# Reshaping a minibinder for an Acidithiobacillus protein

The target was a heavy metal-binding domain-containing protein from Acidithiobacillus.

Target sequence, possibly a single domain of the protein: MRSEPVEAQKIPLSTTDSIQESPNTQIITVMNRAYYGECFSRQPDDTLDMLQEKARTLGAKAVIGVRLVPMVDERGIRVMMAYGTVICLED

Starting minibinder sequence: GRNISFYIEFKDGTKERYLFSMGINDDDEPLSKKKIEFIKKFLLKVILDRMGGISEDDIKSYDIEIEN

The two are predicted to dock like this:
């Protein structure tokens, strides 16, 4: 049995493909809209930071299947979307 | 952040609900119809990527409900 300490560390993110589909699986998402004057080269890293923080607030042990998706939103603004599947393990 | 319910009705009459949680770095704007459509399109892509056994051809309709 493996348990991961969560309370003192950033939630691990993985791009692993192994996903169990289920209505009970929770997928978290973030939308990072670029503002005028922002450095776009940091947008991917900033978006992953948002995903980690979202996972932490939900009490996740890890996020797997992490993907980044650059898009243009409804106002024509560059956004970086990210999503992943939350892993919650019993302690 | 926002909780989002994604409802799908399949052509065979089956209905499913998927729960998402979305964080936005500028969360003080009202959710316009255009933004809701943008979010809906994005979440459909996520579902098609992650929920095995779902084909876009099998979908009759879908919609979202965003909780504040």
């Amino acid at each position: 049995m493996r348990s991961e300490p969560v309370e003192a560390q950033k939630i691990p993110l993985s791009t692993t493909d192994s996903i169990q589909e289920s209505p009970n699986t929770q997928i978290i998402t973030v939308m990072n809209r670029a503002y005028y004057g922002e450095c776009f080269s940091r947008q991917p890293d900033d978006t992953l930071d948002m995903l980690q923080e979202k996972a932490r607030t939900l009490g996740a042990k890890a996020v797997i299947g992490v993907r980044l998706v650059p898009m243009v939103d409804e106002r024509g603004i560059r956004v970086m979307m990210a999503y992943g599947t939350v892993i919650c393990l019993e302690d | 952040g926002r909780n989002i319910s994604f409802y799908i009705e399949f052509k065979d009459g089956t209905k499913e609900r998927y729960l998402f949680s979305m964080g936005i770095n500028d969360d003080d704007e009202p959710l316009s119809k255009k933004k809701i459509e943008f979010i809906k399109k994005f979440l459909l892509k996520v579902i098609l990527d992650r929920m095995g056994g779902i084909s876009e051809d099998d979908i009759k309709s879908y919609d979202i409900e965003i909780e504040n």

All structures and binding outcomes here are computational predictions, and none has been measured.

## The binder's helix and the loop after it

The first round tried K45R, at a lysine on the binder's helix that had no consistent contact with the target. Predicted affinity was about the same, so the starting design remained the parent sequence, the best design so far and the basis for the next replacement. The arginine reached the target's V69, but this added contact apparently contributed little.

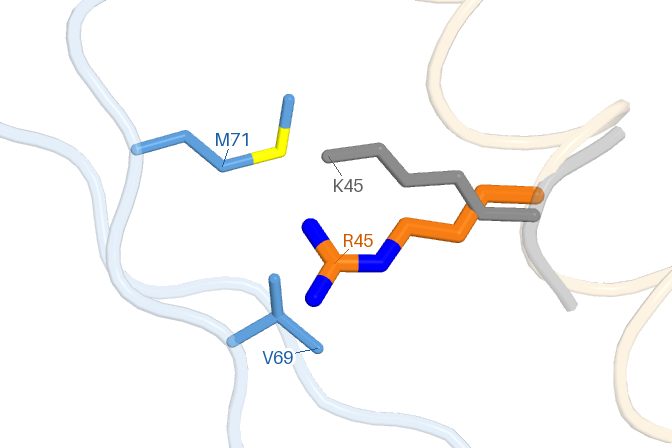
K45R near target V69 and M71, with the old side chain in gray, the new one in orange and target residues in blue. Throughout, dashed lines are the polar contacts of just the one model drawn; the description keeps to bonds found in a majority of the models.

Next door, V46E replaced a valine that rested against the target's I27 and Y83. The variant ranked far lower and was dropped. It could not be placed reliably on the target, so its contacts are unknown. A likely explanation is that glutamate would have to shed water to sit on this largely nonpolar patch, with no opposite charge to compensate.

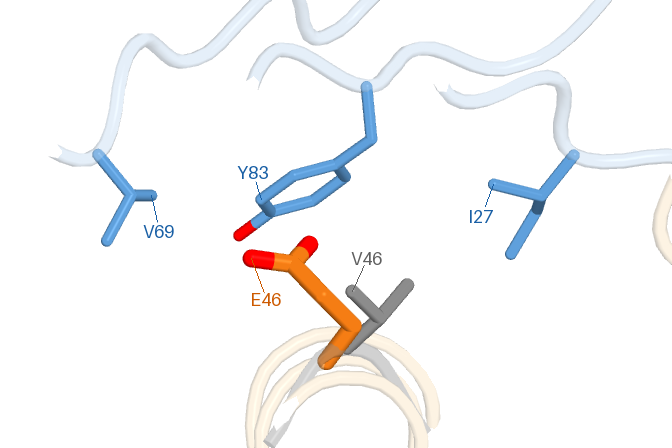
V46E laid onto the parent sequence's pose, with target I27, V69 and Y83.

In the loop after the helix, M51L changed a methionine that lay against the target's E21. The ranking hardly moved, and methionine stayed. Leucine only grazed E21, while the binder's S21 lost a backbone hydrogen bond to target T29 and its R50 lost touch with target I27. Those contacts seem to have been dispensable.

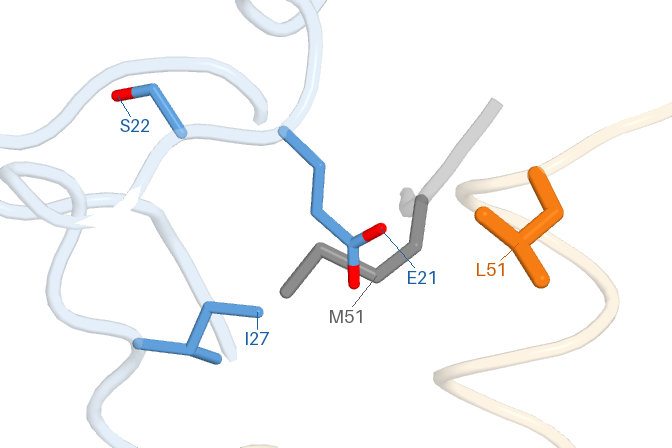
M51L beside target E21, S22 and I27.

## The pairing strand and its adjoining loop

Round four made I24M in the binder's second strand, which paired backbone to backbone with a target strand. The isoleucine had leaned on the target's M31. This replacement was computed to be favorable and entered the parent sequence. Methionine made only glancing contact with target M31 and M50, so the contacts do not explain the gain.

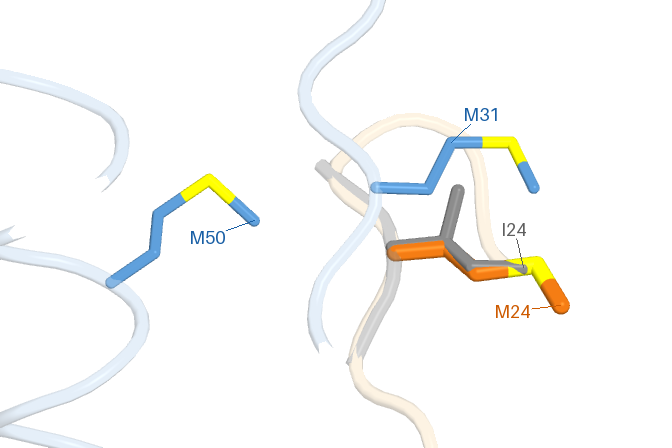
I24M with target M31 and M50.

On the same strand, M22E replaced a methionine that covered the target's T29 and M31. The modelled interface deteriorated, and the replacement was discarded. The glutamate's backbone formed a hydrogen bond to target K54, but the packing against T29 and M31 disappeared, as did a backbone hydrogen bond from binder S21 to T29. A charged group was probably a poor substitute for methionine's nonpolar surface.

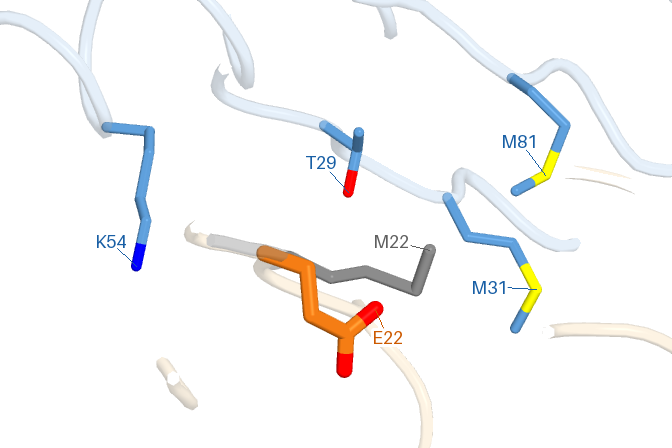
M22E among target T29, M31, K54 and M81.

S21A removed the hydroxyl from a binder serine that hydrogen-bonded to the target's K54 and, through its backbone, to target T29. Predicted affinity was essentially unchanged, and serine was retained. Alanine gave up the K54 bond but preserved the backbone bonds, suggesting that this position contributed mainly through strand pairing.

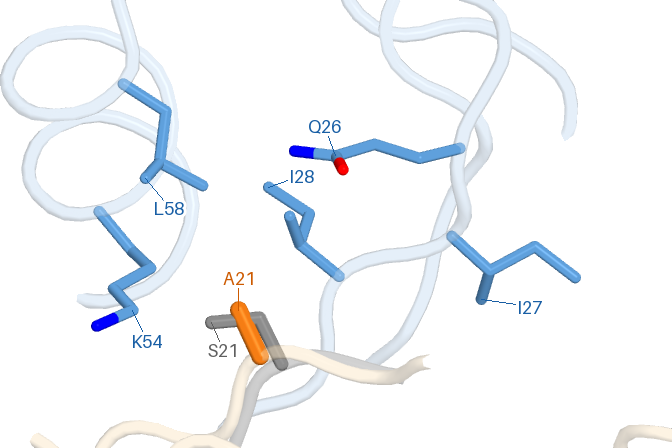
S21A with target Q26, I27, I28, K54 and L58.

In the loop following the strand, D26A took away an aspartate that formed a salt bridge with the target's R33. The variant ranked about level with the parent sequence and was not adopted. Alanine had no lasting target contact, and binder N25 lost its backbone bond to target M31 and its contact with M50. Meanwhile, binder K35 gained a salt bridge to target E74. That may have compensated, or the original bridge may have been worth little, as is common for charges exposed to water.

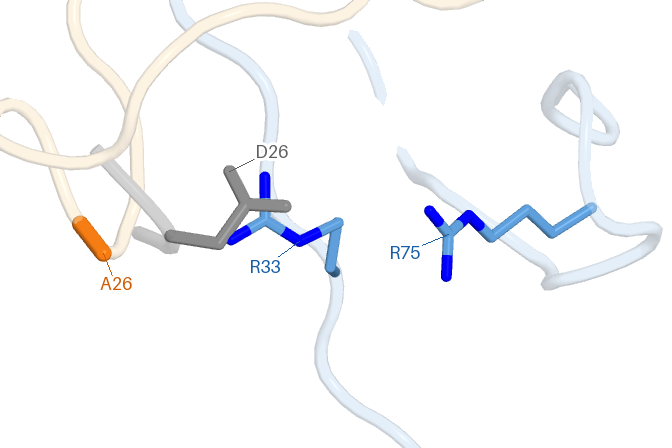
D26A near target R33 and R75.

## Side chains facing the target's sheet

Round eight returned to the helix with V46Y, putting an aromatic ring in place of the valine that touched target I27 and Y83. Predicted affinity was far lower, and valine stayed. As with glutamate, no dependable bound arrangement emerged. Both replacements are larger and more polar than valine, so the site may need a compact, nonpolar side chain.

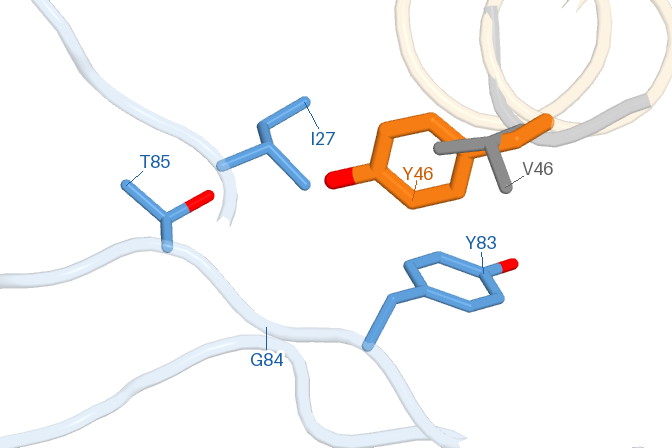
V46Y laid onto the parent sequence's pose, with target I27, Y83, G84 and T85.

L43Y placed tyrosine about a helical turn away, where leucine only brushed the target's T29. This was computed to be roughly neutral and was not carried forward. The tyrosine settled against T29 and hydrogen-bonded to it. A new hydrogen bond often just replaces one made with water, which could explain the lack of benefit.

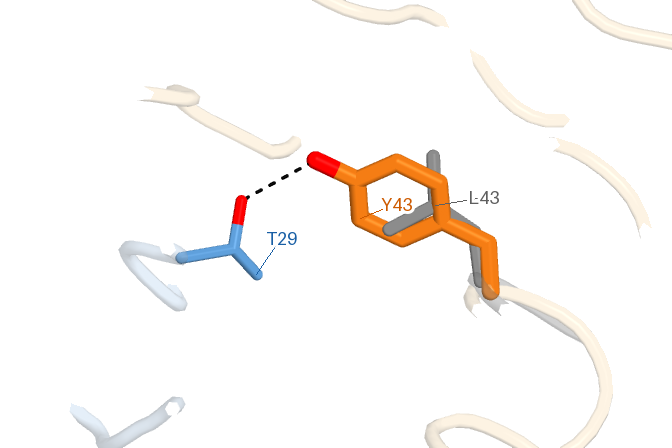
L43Y next to target T29.

Back on the strand, M22R put a positive charge in place of the methionine lying over target T29 and M31. It ranked lower and was set aside. Arginine scarcely reached T29. Binder S21 traded its bond to target K54 for one to Q26, while binder F42 gained contact with target V69 and binder F38 lost target V79. Since both charges had reduced the packing at position 22 and both ranked lower, nonpolar contact probably mattered more than the sign of the charge.

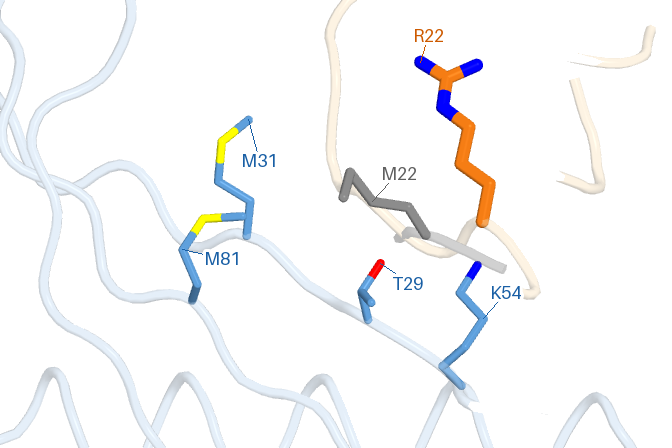
M22R among target T29, M31, K54 and M81.

F42V shrank a helix phenylalanine that spanned the target's T29, M71, M81 and Y83. The replacement was expected to reduce affinity, so phenylalanine remained. Valine touched target M31, M71 and M81 but no longer T29 or Y83. Binder F38 also lost target V79 and M81, although binder V46 picked up M81. A small side chain seemed unable to cover this broad patch as a ring did.

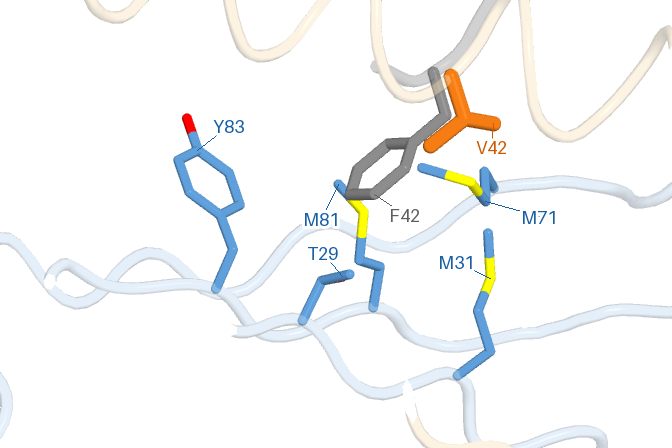
F42V with target T29, M31, M71, M81 and Y83.

At the helix's end, R50L replaced an arginine that lay along target I27, G65 and Y83 and hydrogen-bonded to T85 and the backbone of G65. The ranking was about the same, leaving the parent sequence as it was. Leucine held on to I27 and Y83 without the hydrogen bonds. Elsewhere, binder N25 lost target M50 and binder V46 lost target I27. Arginine's useful contribution may have been largely the packing that leucine could also supply.

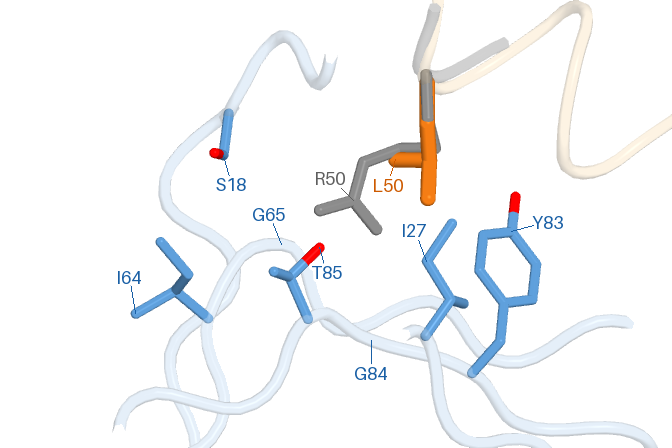
R50L with nearby target residues, including I27, G65, Y83 and T85.

F38V removed another helix ring, this one nestled among the target's M31, M71, D73, V79 and M81. Predicted affinity showed little change, and the replacement was not kept. Valine retained only D73, while binder F42 gained contact with target V69. The contacts do not readily explain why so much packing could be spared, but the same replacement had been costlier at position 42.

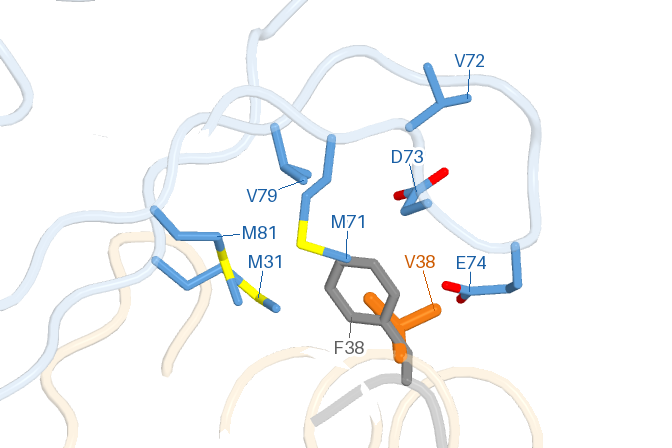
F38V with surrounding target residues, including M31, M71, D73, V79 and M81.

## Around the target's T29 and M31

N25M changed the asparagine just past the binder's strand. It had paired with the backbone of target M31, hydrogen-bonded to N32 and the backbone of R33, and rested against N32, R33, Y35 and M50. The replacement was computed to be unfavorable and was rejected.

Methionine kept only the contact with target M50. Binder E29 lost a salt bridge to target R75, although binder K35 gained one to target E74 and binder F42 reached target V69. D26A had disrupted the M31 backbone bond without an evident penalty, so the likelier cause was the loss of asparagine's polar fit against target N32 and R33.

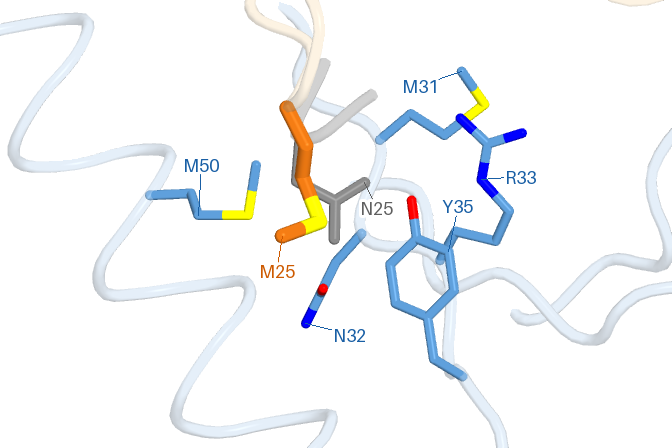
N25M beside target M31, N32, R33, Y35 and M50.

F42W enlarged the helix ring that sat on target T29, M71, M81 and Y83. The modelled interface improved, and tryptophan joined M24 in the parent sequence. It maintained contact with M71, M81 and Y83, extended to V69 and hydrogen-bonded to T29. Binder S21 lost a backbone bond to T29, and binder F38 lost target V79. Tryptophan's broad face and ring NH plausibly suited a nonpolar patch bordered by a threonine, consistent with valine ranking below phenylalanine here.

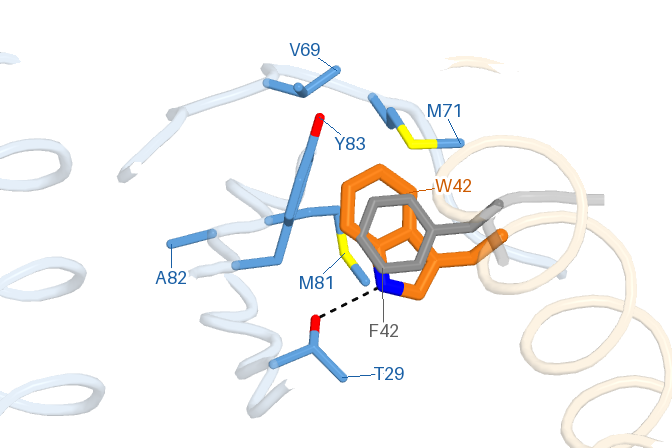
F42W with target T29, V69, M71, M81, A82 and Y83.

G23L added a side chain to the strand glycine whose backbone paired with target T29 and M31. The variant ranked alongside the parent sequence, which kept its glycine. Leucine preserved the pairing and reached target M50 and K54. There was evidently room for it, but filling that room seemed to offer no net advantage.

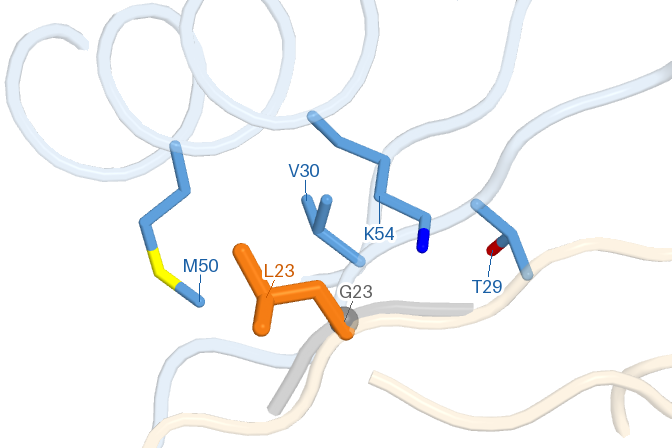
G23L near target T29, V30, M50 and K54.

Near the start of the helix, K35R replaced a lysine that touched target E74 and lay close to the like charges of target R33 and R75. Predicted affinity was higher, and the replacement was carried forward. Arginine formed salt bridges with target D73 and E74 and lay against M31, though it remained near R75. Binder D26 lost its bridge to target R33 and came close to the negatively charged D73. Arginine's wide, flat charged group probably engaged the acidic pair well enough to outweigh those costs.

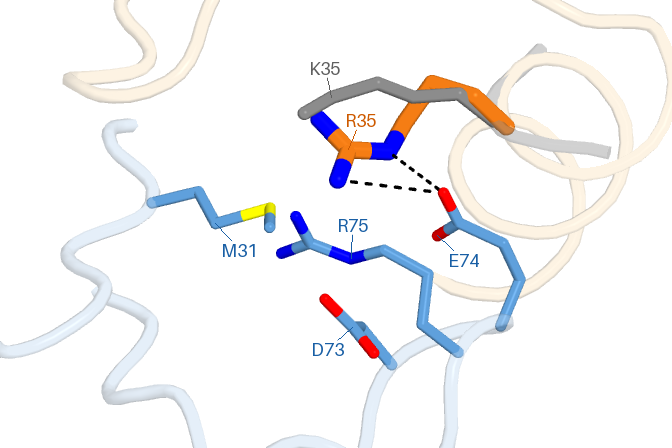
K35R with target M31, D73, E74 and R75.

G23Q tried a polar side chain at the glycine paired with target T29 and M31. It was computed to be about neutral, and glycine stayed. Glutamine kept the backbone bonds and added no other contact. Together with the leucine result, this suggested that the backbone did the work at position 23.

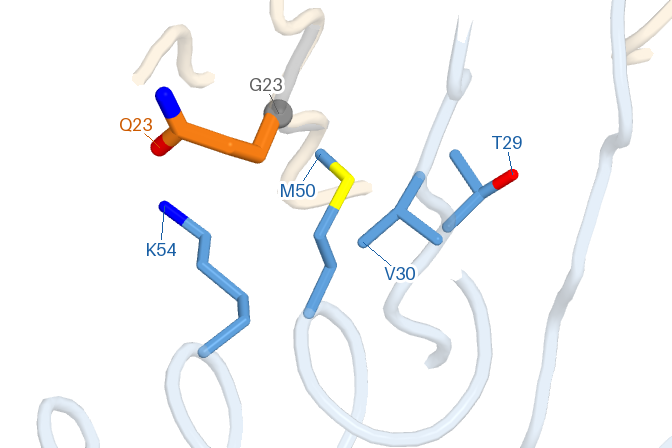
G23Q near target T29, V30, M50 and K54.

## The interface as a whole

The best design combined I24M, F42W and K35R, and it ranked far higher than the starting minibinder.

Final sequence: GRNISFYIEFKDGTKERYLFSMGMNDDDEPLSKKRIEFIKKWLLKVILDRMGGISEDDIKSYDIEIEN

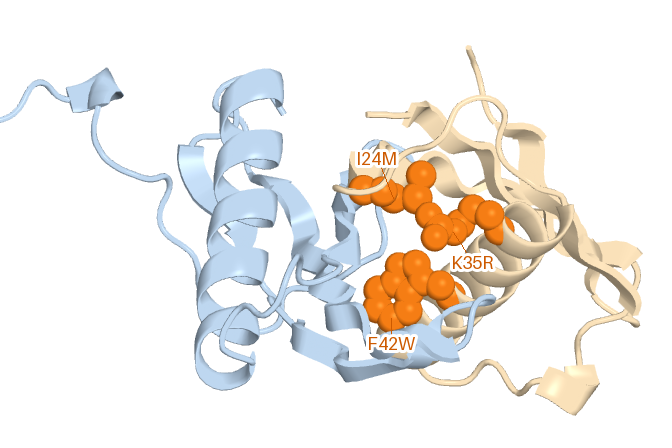
The final complex, with the target in pale blue, the binder in pale orange and side chains that differ from the start as orange spheres.

For this target, the predictions favored a binder that pairs a strand with the target's backbone around T29 and M31 and lays a helix across the neighboring sheet. On the binder's strand, positions 21 and 23 appeared to need mainly their backbone bonds. Methionine was preferred to either charged residue at 22 and, for unclear reasons, to isoleucine at 24. Position 25 favored asparagine, with its hydrogen bonds to target N32 and R33.

On the helix, the predictions favored a large aromatic at 42, with tryptophan covering target V69, M71, M81 and Y83 and bonding to T29. They also favored a compact, nonpolar valine at 46 against target Y83, and arginine at 35 facing target D73 and E74. Binder positions 26, 38, 43, 45, 50 and 51 each tolerated the one replacement tried, even when contacts came or went. The changes to avoid, by these predictions, were a charge at 22, a nonpolar substitute at 25, a small side chain at 42 and, above all, charge or bulk at 46.